# Recognizing a charged helical surface on a DUF465 protein

A surface crowded with charges is a difficult one to bind. Its polar groups are already well served by water, so a partner that covers them must offer something in return while also fitting the nonpolar side chains between them. The helical site on this bacterial DUF465 domain-containing protein poses that problem to a 72-residue minibinder.

Target sequence: MKEQEIVELLKKENDEFRKLSEEHRSLDMVLAEIDNKRYLTQEEEIERKKIQKQKLMKKDQMAALVRKYKKSHSLN

Starting binder sequence: SPSDRAFANFLRQQIRPVIRIYESRPGPSASLRRLMANFVTLADKHLPPDDPDRRELKRAHKQAKEELAASQ

Backbone model:
């Protein structure tokens, strides 16, 4: 079973995964709007980096749920 | 539930940054308006009506809609 098929299944069946996916998408949209500005202040750069870190954390949490699914279903 | 609390906390953490972005742009783009509307939808669904961050977001959104209507 391909990893993307597991992702789509978890979006349908796992509320935690669905919420993490929505958080990741929302943070991506925020970053896109920040990056539409040509010059960021020092405070805005700090905020941008914080949001990037949050986005990576959500991606890691989703990956952990995919790994858990693979283990409980004897997949590689 | 723990998942519901985590999502509510996520929304609370992002509301002020979203408002700041929105208010920093003269004539906000369609994409920025959709971002604001998306967060309003999520806040209405997942935060209680008396939540201070939800209230601030709803106020900013209402003000933005009134300013848009006045410009037309």
């Amino acid at each position: 079973m391909k990893e993307q098929e597991i992702v789509e299944l978890l979006k349908k069946e796992n509320d935690e995964f669905r919420k993490l996916s929505e958080e990741h998408r929302s943070l991506d949209m925020v970053l896109a709007e920040i990056d539409n500005k040509r010059y960021l202040t020092q405070e805005e750069e700090i905020e941008r980096k914080k949001i990037q870190k949050q986005k990576l954390m959500k991606k890691d949490q989703m990956a952990a749920l995919v790994r858990k699914y693979k283990k409980s279903h004897s997949l590689n | 539930s723990p998942s519901d609390r985590a999502f509510a906390n996520f929304l609370r953490q992002q509301i002020r940054p979203v408002i700041r972005i929105y208010e920093s742009r003269p004539g906000p783009s369609a994409s920025l308006r959709r971002l604001m509307a998306n967060f309003v939808t999520l806040a209405d669904k997942h935060l209680p009506p008396d939540d201070p961050d939800r209230r601030e977001l709803k106020r900013a959104h209402k003000q933005a809609k009134e300013e848009l209507a006045a410009s037309q």

Every structure and every effect on binding described here is predicted by computation, not measured. Each mutant is made from the running best, initially the starting binder, and compared with it.

## Phe39Gln

Phe39, in the binder's second helix, rests against target Ser26 and Val30. With glutamine in its place, the mutant scores level with the running best and is set aside.

Gln39 only grazes Ser26. Binder Gln14 and Arg25 also lose contacts, while binder Ile21 reaches target Glu33. The phenyl ring appears dispensable here.

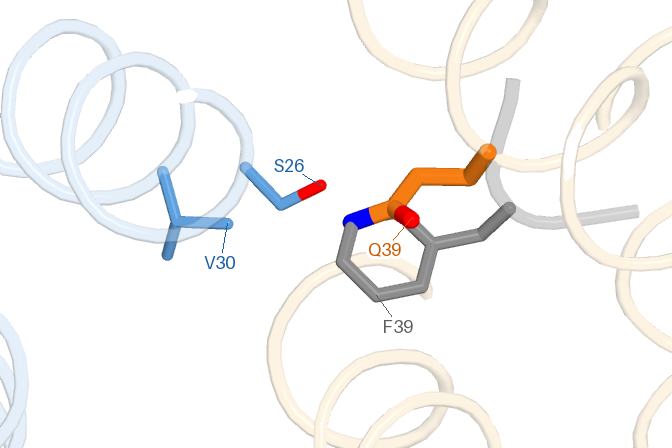
Phe39Gln beside target Ser26 and Val30, with the old side chain in gray, the new one in orange and target residues in blue. Each close-up shows one of several predicted models, with close polar atoms joined by dashes; only those that persist from model to model count as bonds in the text.

## Arg25Thr and Phe39Leu

Binder Arg25, in a loop, hydrogen-bonds to the backbone of target Glu33 and leans on Lys37. It becomes threonine, while Phe39, over target Ser26 and Val30, becomes leucine. The pair scores below the running best and is dropped.

Neither new residue keeps a steady contact, and binder Gln14 and Asn38 lose their hydrogen bonds. A new bond from binder Ser24 to target Lys37 apparently cannot compensate.

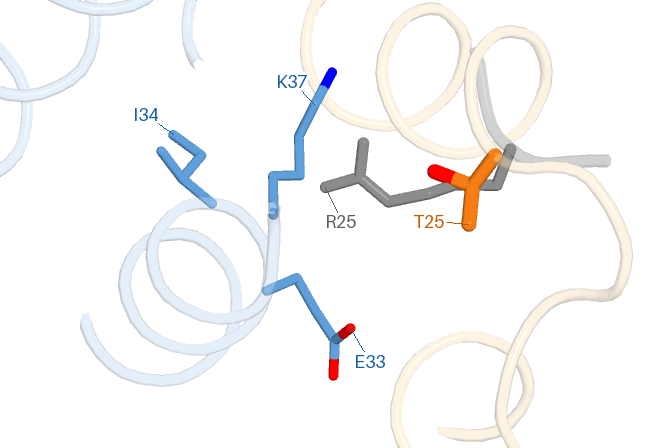
Arg25Thr with target Glu33, Ile34 and Lys37.

## Phe10Trp and Asn38Asp

Phe10, in the binder's first helix, lies across target Glu23, Ser26 and Leu27, and Asn38, in the second, hydrogen-bonds to target Arg25. Changed to tryptophan and aspartate, they give a mutant that scores far below the running best and is discarded.

No reliable bound arrangement emerges. The larger ring may fit poorly, or the added negative charge may be unwelcome on this acidic helix.

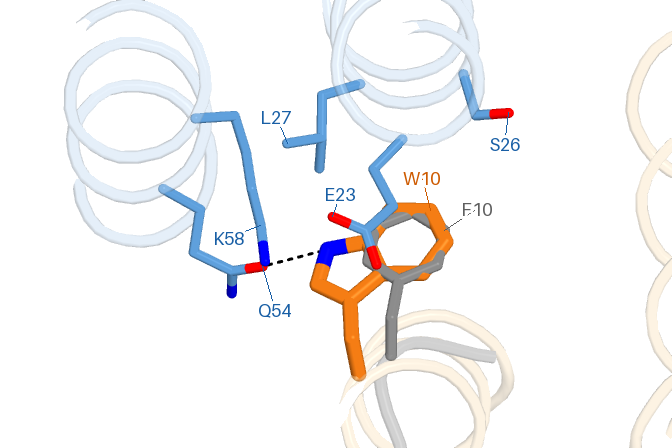
Phe10Trp with target Glu23, Ser26, Leu27, Gln54 and Lys58.

## Ser3Leu and Arg20Lys

In the first helix, leucine replaces Ser3, which just brushes target Asp15, Glu16 and Lys19, and lysine replaces Arg20, which forms a salt bridge with target Glu47. This mutant scores far above the running best and takes its place.

Leu3 settles against the residues that serine hardly reached, whereas Lys20 has no steady partner. Binder Asn38 gains a hydrogen bond to target Ser26, and binder Arg25 loses its bond to the Glu33 backbone. Charged side chains have hydrocarbon stems that leucine can cover, which may explain the gain, although neither edit is tested alone.

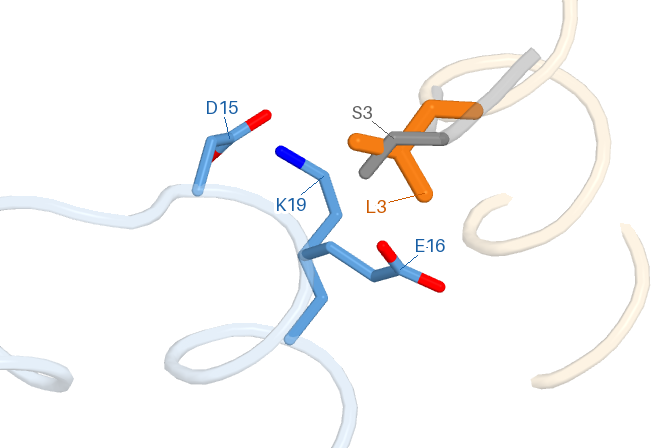
Ser3Leu with target Asp15, Glu16 and Lys19.

## Val18Ala and Leu32Asn

Binder Val18 lightly touches target Val30, and binder Leu32 meets target Glu33 through packing and a backbone hydrogen bond. Substituting alanine and asparagine, respectively, yields a mutant that scores far below the running best. Neither edit is kept.

The binder cannot be placed with confidence. Both edits remove nonpolar bulk, which could loosen the interface or the packing between the binder's own helices.

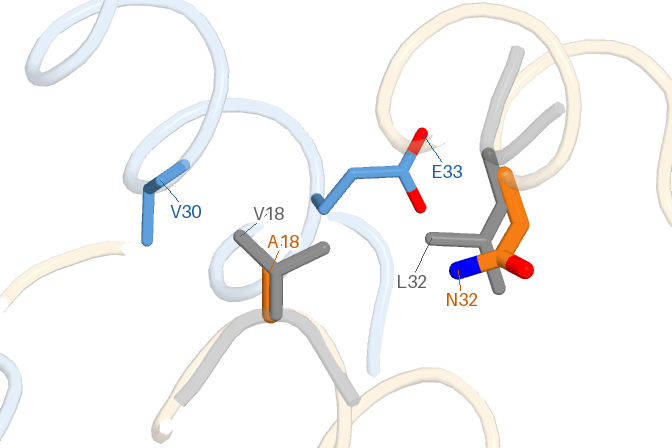
Leu32Asn and Val18Ala with target Val30 and Glu33.

## Ser31Asp

Ser31, early in the binder's second helix, hydrogen-bonds to target Glu33. The aspartate mutant scores far below the running best and is rejected.

There is no trustworthy model of this complex. Repulsion is the likely cause, since a hydroxyl that can donate a hydrogen bond to Glu33 gives way to a group of like charge.

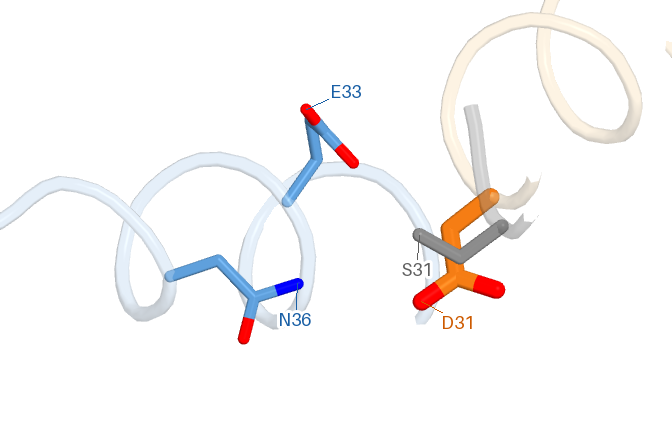
Ser31Asp with target Glu33 and Asn36.

## Phe7Trp and Phe10Asn

Binder Phe7 covers target Lys19, Glu22 and Glu23, and Phe10, a helical turn along, covers Glu23, Ser26 and Leu27. The first grows to tryptophan and the second shrinks to asparagine. Together they score far below the running best, which stands.

The bound geometry is too uncertain to interpret. Losing the ring at position 10 is a plausible cause, but crowding at position 7 could contribute.

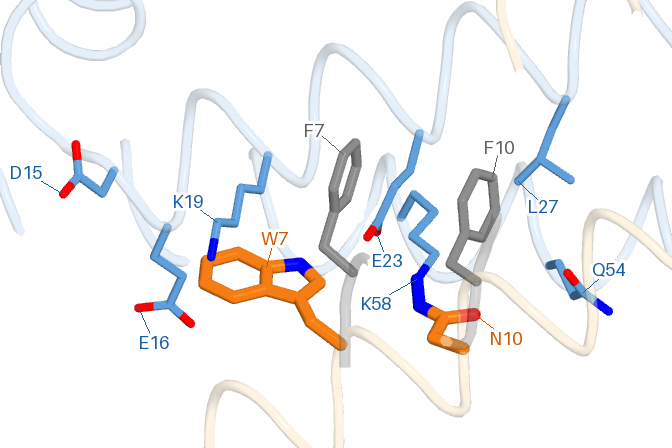
Phe7Trp and Phe10Asn with target Asp15, Glu16, Lys19, Glu23, Leu27, Gln54 and Lys58.

## Phe10Leu

Here the only edit puts leucine where Phe10 meets target Glu23, Ser26 and Leu27. The mutant scores far below the running best, so phenylalanine stays.

Again no dependable complex is predicted. Leucine is also nonpolar, so the position seems to need the particular size and flat shape of a phenyl ring. The tryptophan and asparagine mutants fit this reading, though each carries another edit.

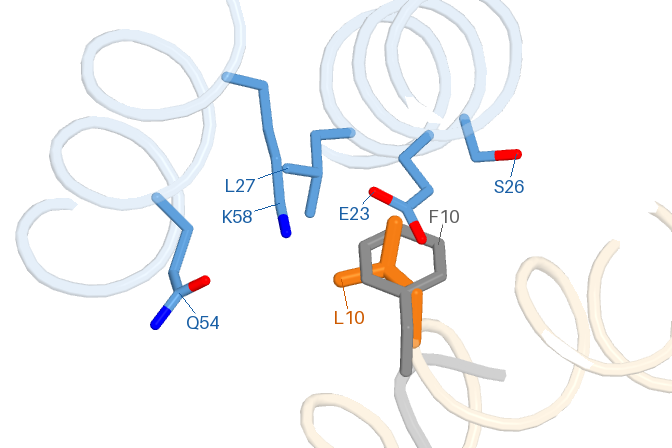
Phe10Leu with target Glu23, Ser26, Leu27, Gln54 and Lys58.

## Gln14Met and Phe39His

Methionine replaces Gln14, which touches target Leu27 and hydrogen-bonds to Gln54, and histidine replaces Phe39 over target Ser26 and Val30. The mutant scores above the running best, and both edits are carried forward.

Met14 lies against Leu27 and Val30, and His39 both touches Ser26 and hydrogen-bonds to it. Binder Ile21 also reaches Val30, while binder Asn38 gives up Ser26 and some contact with target Glu33 is lost. The pair may work by matching a nonpolar chain to the nonpolar patch and a polar ring to the hydroxyl, but their shares cannot be separated.

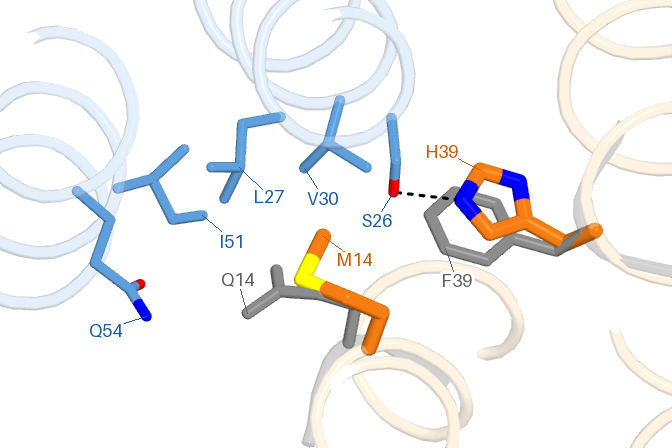
Gln14Met and Phe39His with target Ser26, Leu27, Val30, Ile51 and Gln54.

## Leu35Glu and Asn38Trp

In the second helix, Leu35 sits on target Met29 and Val30, while Asn38 hydrogen-bonds to target Arg25 and touches Met29. With glutamate at 35 and tryptophan at 38, the binder scores below the running best, and the edits are dropped.

Glu35 forms a salt bridge with target Arg25 and keeps Met29 but leaves Val30. Trp38 spreads over target Glu22, Arg25 and Ser26. Meanwhile, target Glu33 loses its polar links to binder Arg25 and Ser31. The new contacts probably fail to repay these losses.

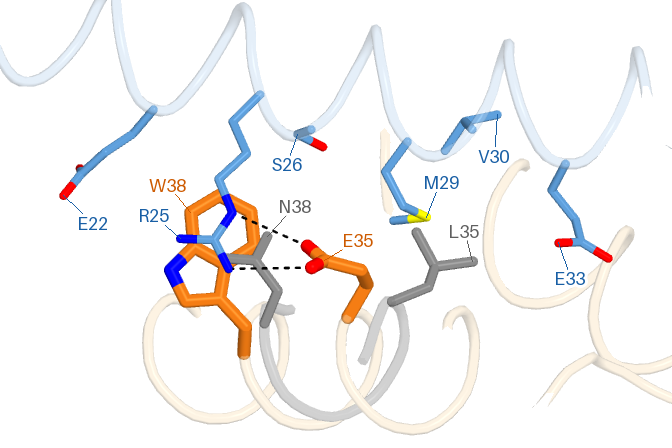
Asn38Trp and Leu35Glu with target Glu22, Arg25, Ser26, Met29, Val30 and Glu33.

## Pro17Ile

Pro17, within the first helix, scarcely reaches target Glu47. Isoleucine here scores above the running best, and the edit is kept.

Ile17 fits against target Glu47 and Ile51, and binder Lys20 now forms a salt bridge with Glu47. Binder Leu35 regains target Glu33, though binder Ile21 and Arg25 shed contacts. The larger side chain probably fills space that proline leaves open, and restoring a backbone NH may steady the helix.

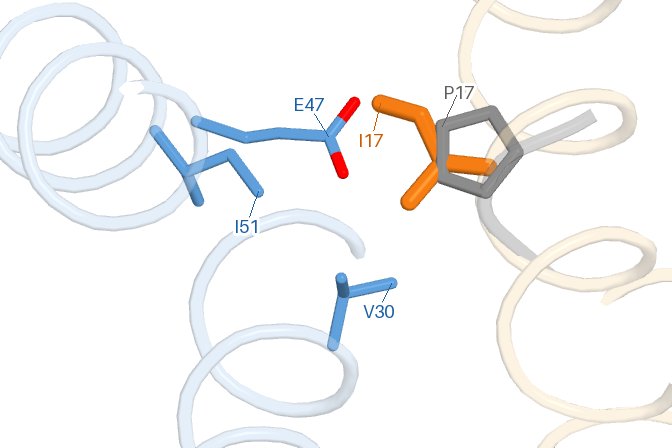
Pro17Ile with target Val30, Glu47 and Ile51.

## Asn38Arg

Arginine replaces Asn38, which hydrogen-bonds to target Arg25 and rests on Met29. The result scores about the same as the running best and is not adopted.

Arg38 forms a salt bridge with target Glu22 and retains Met29, but it also lies against the positive target Arg25. Attraction and repulsion may roughly cancel.

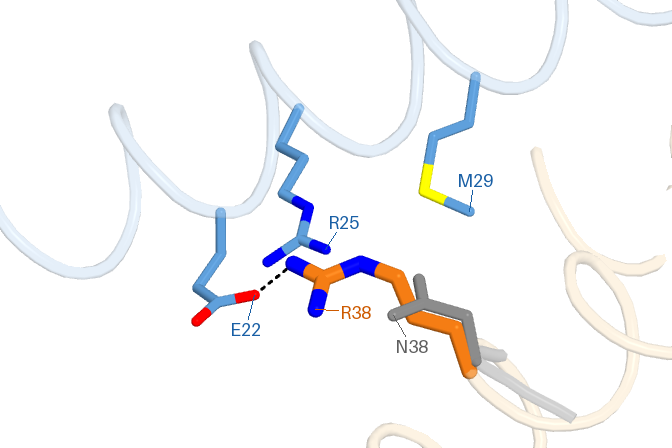
Asn38Arg with target Glu22, Arg25 and Met29.

## Asn38Tyr

The same asparagine, beside target Arg25 and Met29, now becomes tyrosine. This mutant scores on a par with the running best, so Asn38 remains.

Tyr38 hydrogen-bonds to the backbone of target Glu22 and covers Arg25, Ser26 and Met29. The broader contact adds no clear predicted affinity, perhaps because it displaces water from polar groups.

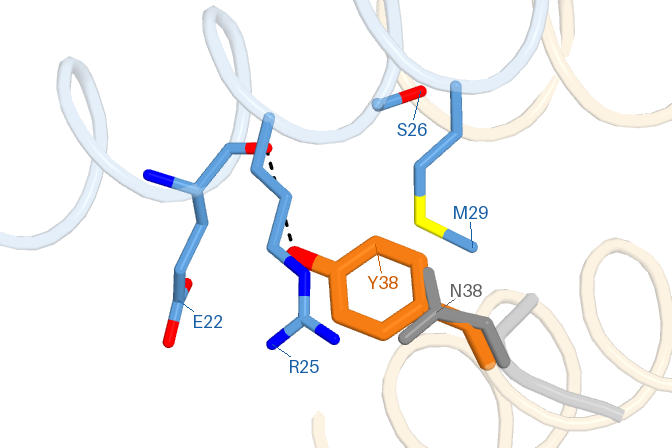
Asn38Tyr with target Glu22, Arg25, Ser26 and Met29.

## Asp4Ser

Binder Asp4 forms a salt bridge with target Lys19 but sits near the like charge of Asp15. A serine mutant scores neither clearly above nor below the running best and is left aside.

Ser4 only skims Lys19. Removing a favorable and an unfavorable charge pairing together probably changes little overall.

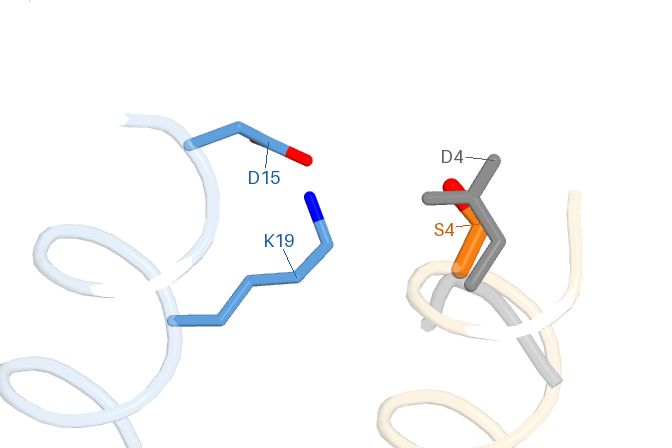
Asp4Ser with target Asp15 and Lys19.

## Ile21Leu

Ile21, late in the first helix, contacts target Ile34. Its isomer leucine scores about even with the running best, which is unchanged.

Leu21 keeps Ile34 and adds target Glu33, and binder Ser24 hydrogen-bonds to target Lys37. Either branching pattern seems to supply enough nonpolar surface.

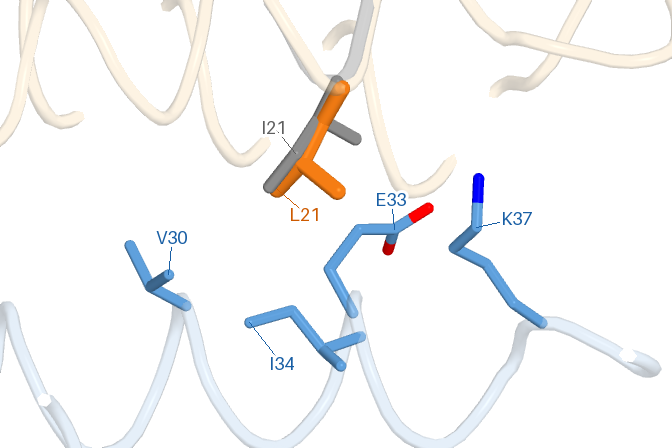
Ile21Leu with target Val30, Glu33, Ile34 and Lys37.

## Phe7Asn and Ser31Asn

Asparagine replaces both Phe7, which covers target Lys19, Glu22 and Glu23, and Ser31, which hydrogen-bonds to target Glu33. The mutant scores much like the running best and is not retained.

Asn7 still touches Lys19 and hydrogen-bonds to Glu23, while Asn31 merely brushes target Glu33 and Asn36. Among other shifts, binder Lys45 pairs with target Glu22, close to the like charge of Arg18. New polar contacts may offset the lost packing. Tolerance of a neutral amide at 31 also suggests that aspartate's problem there is its charge.

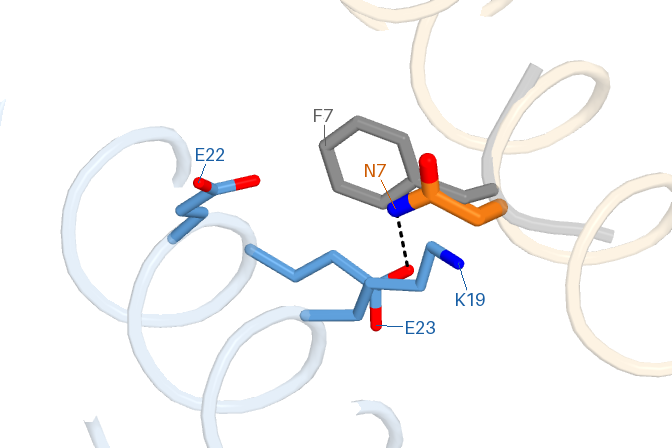
Phe7Asn with target Lys19, Glu22 and Glu23.

## Ile17Val and His39Tyr

Binder Ile17, against target Glu47 and Ile51, is shortened to valine, and His39, hydrogen-bonded to target Ser26, is enlarged to tyrosine. The combination scores below the running best and is discarded.

Val17 makes only glancing contacts, while Tyr39 bonds to the Ser26 backbone and touches Ser26 and Val30. Binder Lys20 loses its salt bridge and Asn38 its hydrogen bond. Shorter reach at 17, extra bulk at 39, or both could be responsible.

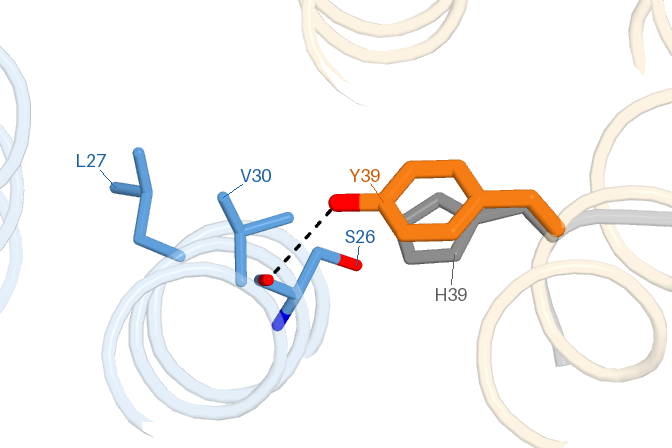
His39Tyr with target Ser26, Leu27 and Val30.

## Lys20Arg and Asn38Tyr

Binder Lys20, paired with target Glu47, returns to arginine, and tyrosine replaces Asn38 beside target Arg25 and Met29. The mutant scores level with the running best and does not displace it.

Arg20 keeps the salt bridge, and Tyr38 repeats its earlier contacts. Since Asn38Tyr alone is neutral, lysine and arginine appear interchangeable at 20, which points indirectly to Ser3Leu as the source of the earlier large gain.

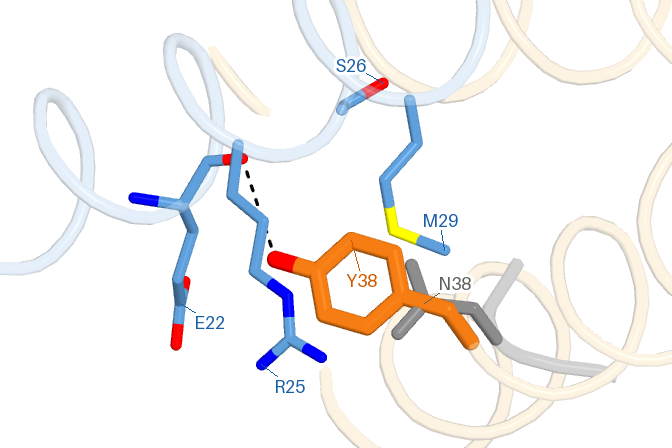
Asn38Tyr with target Glu22, Arg25, Ser26 and Met29.

## The overall best and what the target favors

The best design carries Ser3Leu, Gln14Met, Pro17Ile, Arg20Lys and Phe39His. It scores far above the starting binder, and its interface is predicted with confidence.

Final binder sequence: SPLDRAFANFLRQMIRIVIKIYESRPGPSASLRRLMANHVTLADKHLPPDDPDRRELKRAHKQAKEELAASQ

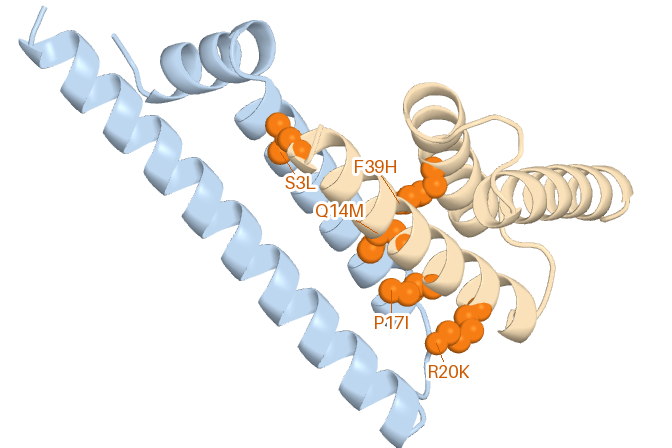
The final complex, with the target in pale blue, the binder in pale orange and side chains that differ from the start as orange spheres.

Despite the target's many charges, the predictions favor a largely nonpolar stripe along the binder's first helix. Phenylalanine at 10, over target Glu23, Ser26 and Leu27, and isoleucine at 17, against Glu47 and Ile51, have the most direct support. Leucine at 3 and methionine at 14 are favored as parts of paired edits, and either isoleucine or leucine serves at 21.

On the second helix, the favored design keeps leucines at 32 and 35, a neutral polar residue at 31 facing target Glu33, and histidine at 39 facing Ser26. Binder positions 4, 20 and 38 accept some variety, and added contacts at 38 bring no predicted benefit.

The predictions argue most clearly against replacing Phe10 or placing a negative charge at 31. Less directly, they also caution against polar replacements for the leucines at 32 and 35.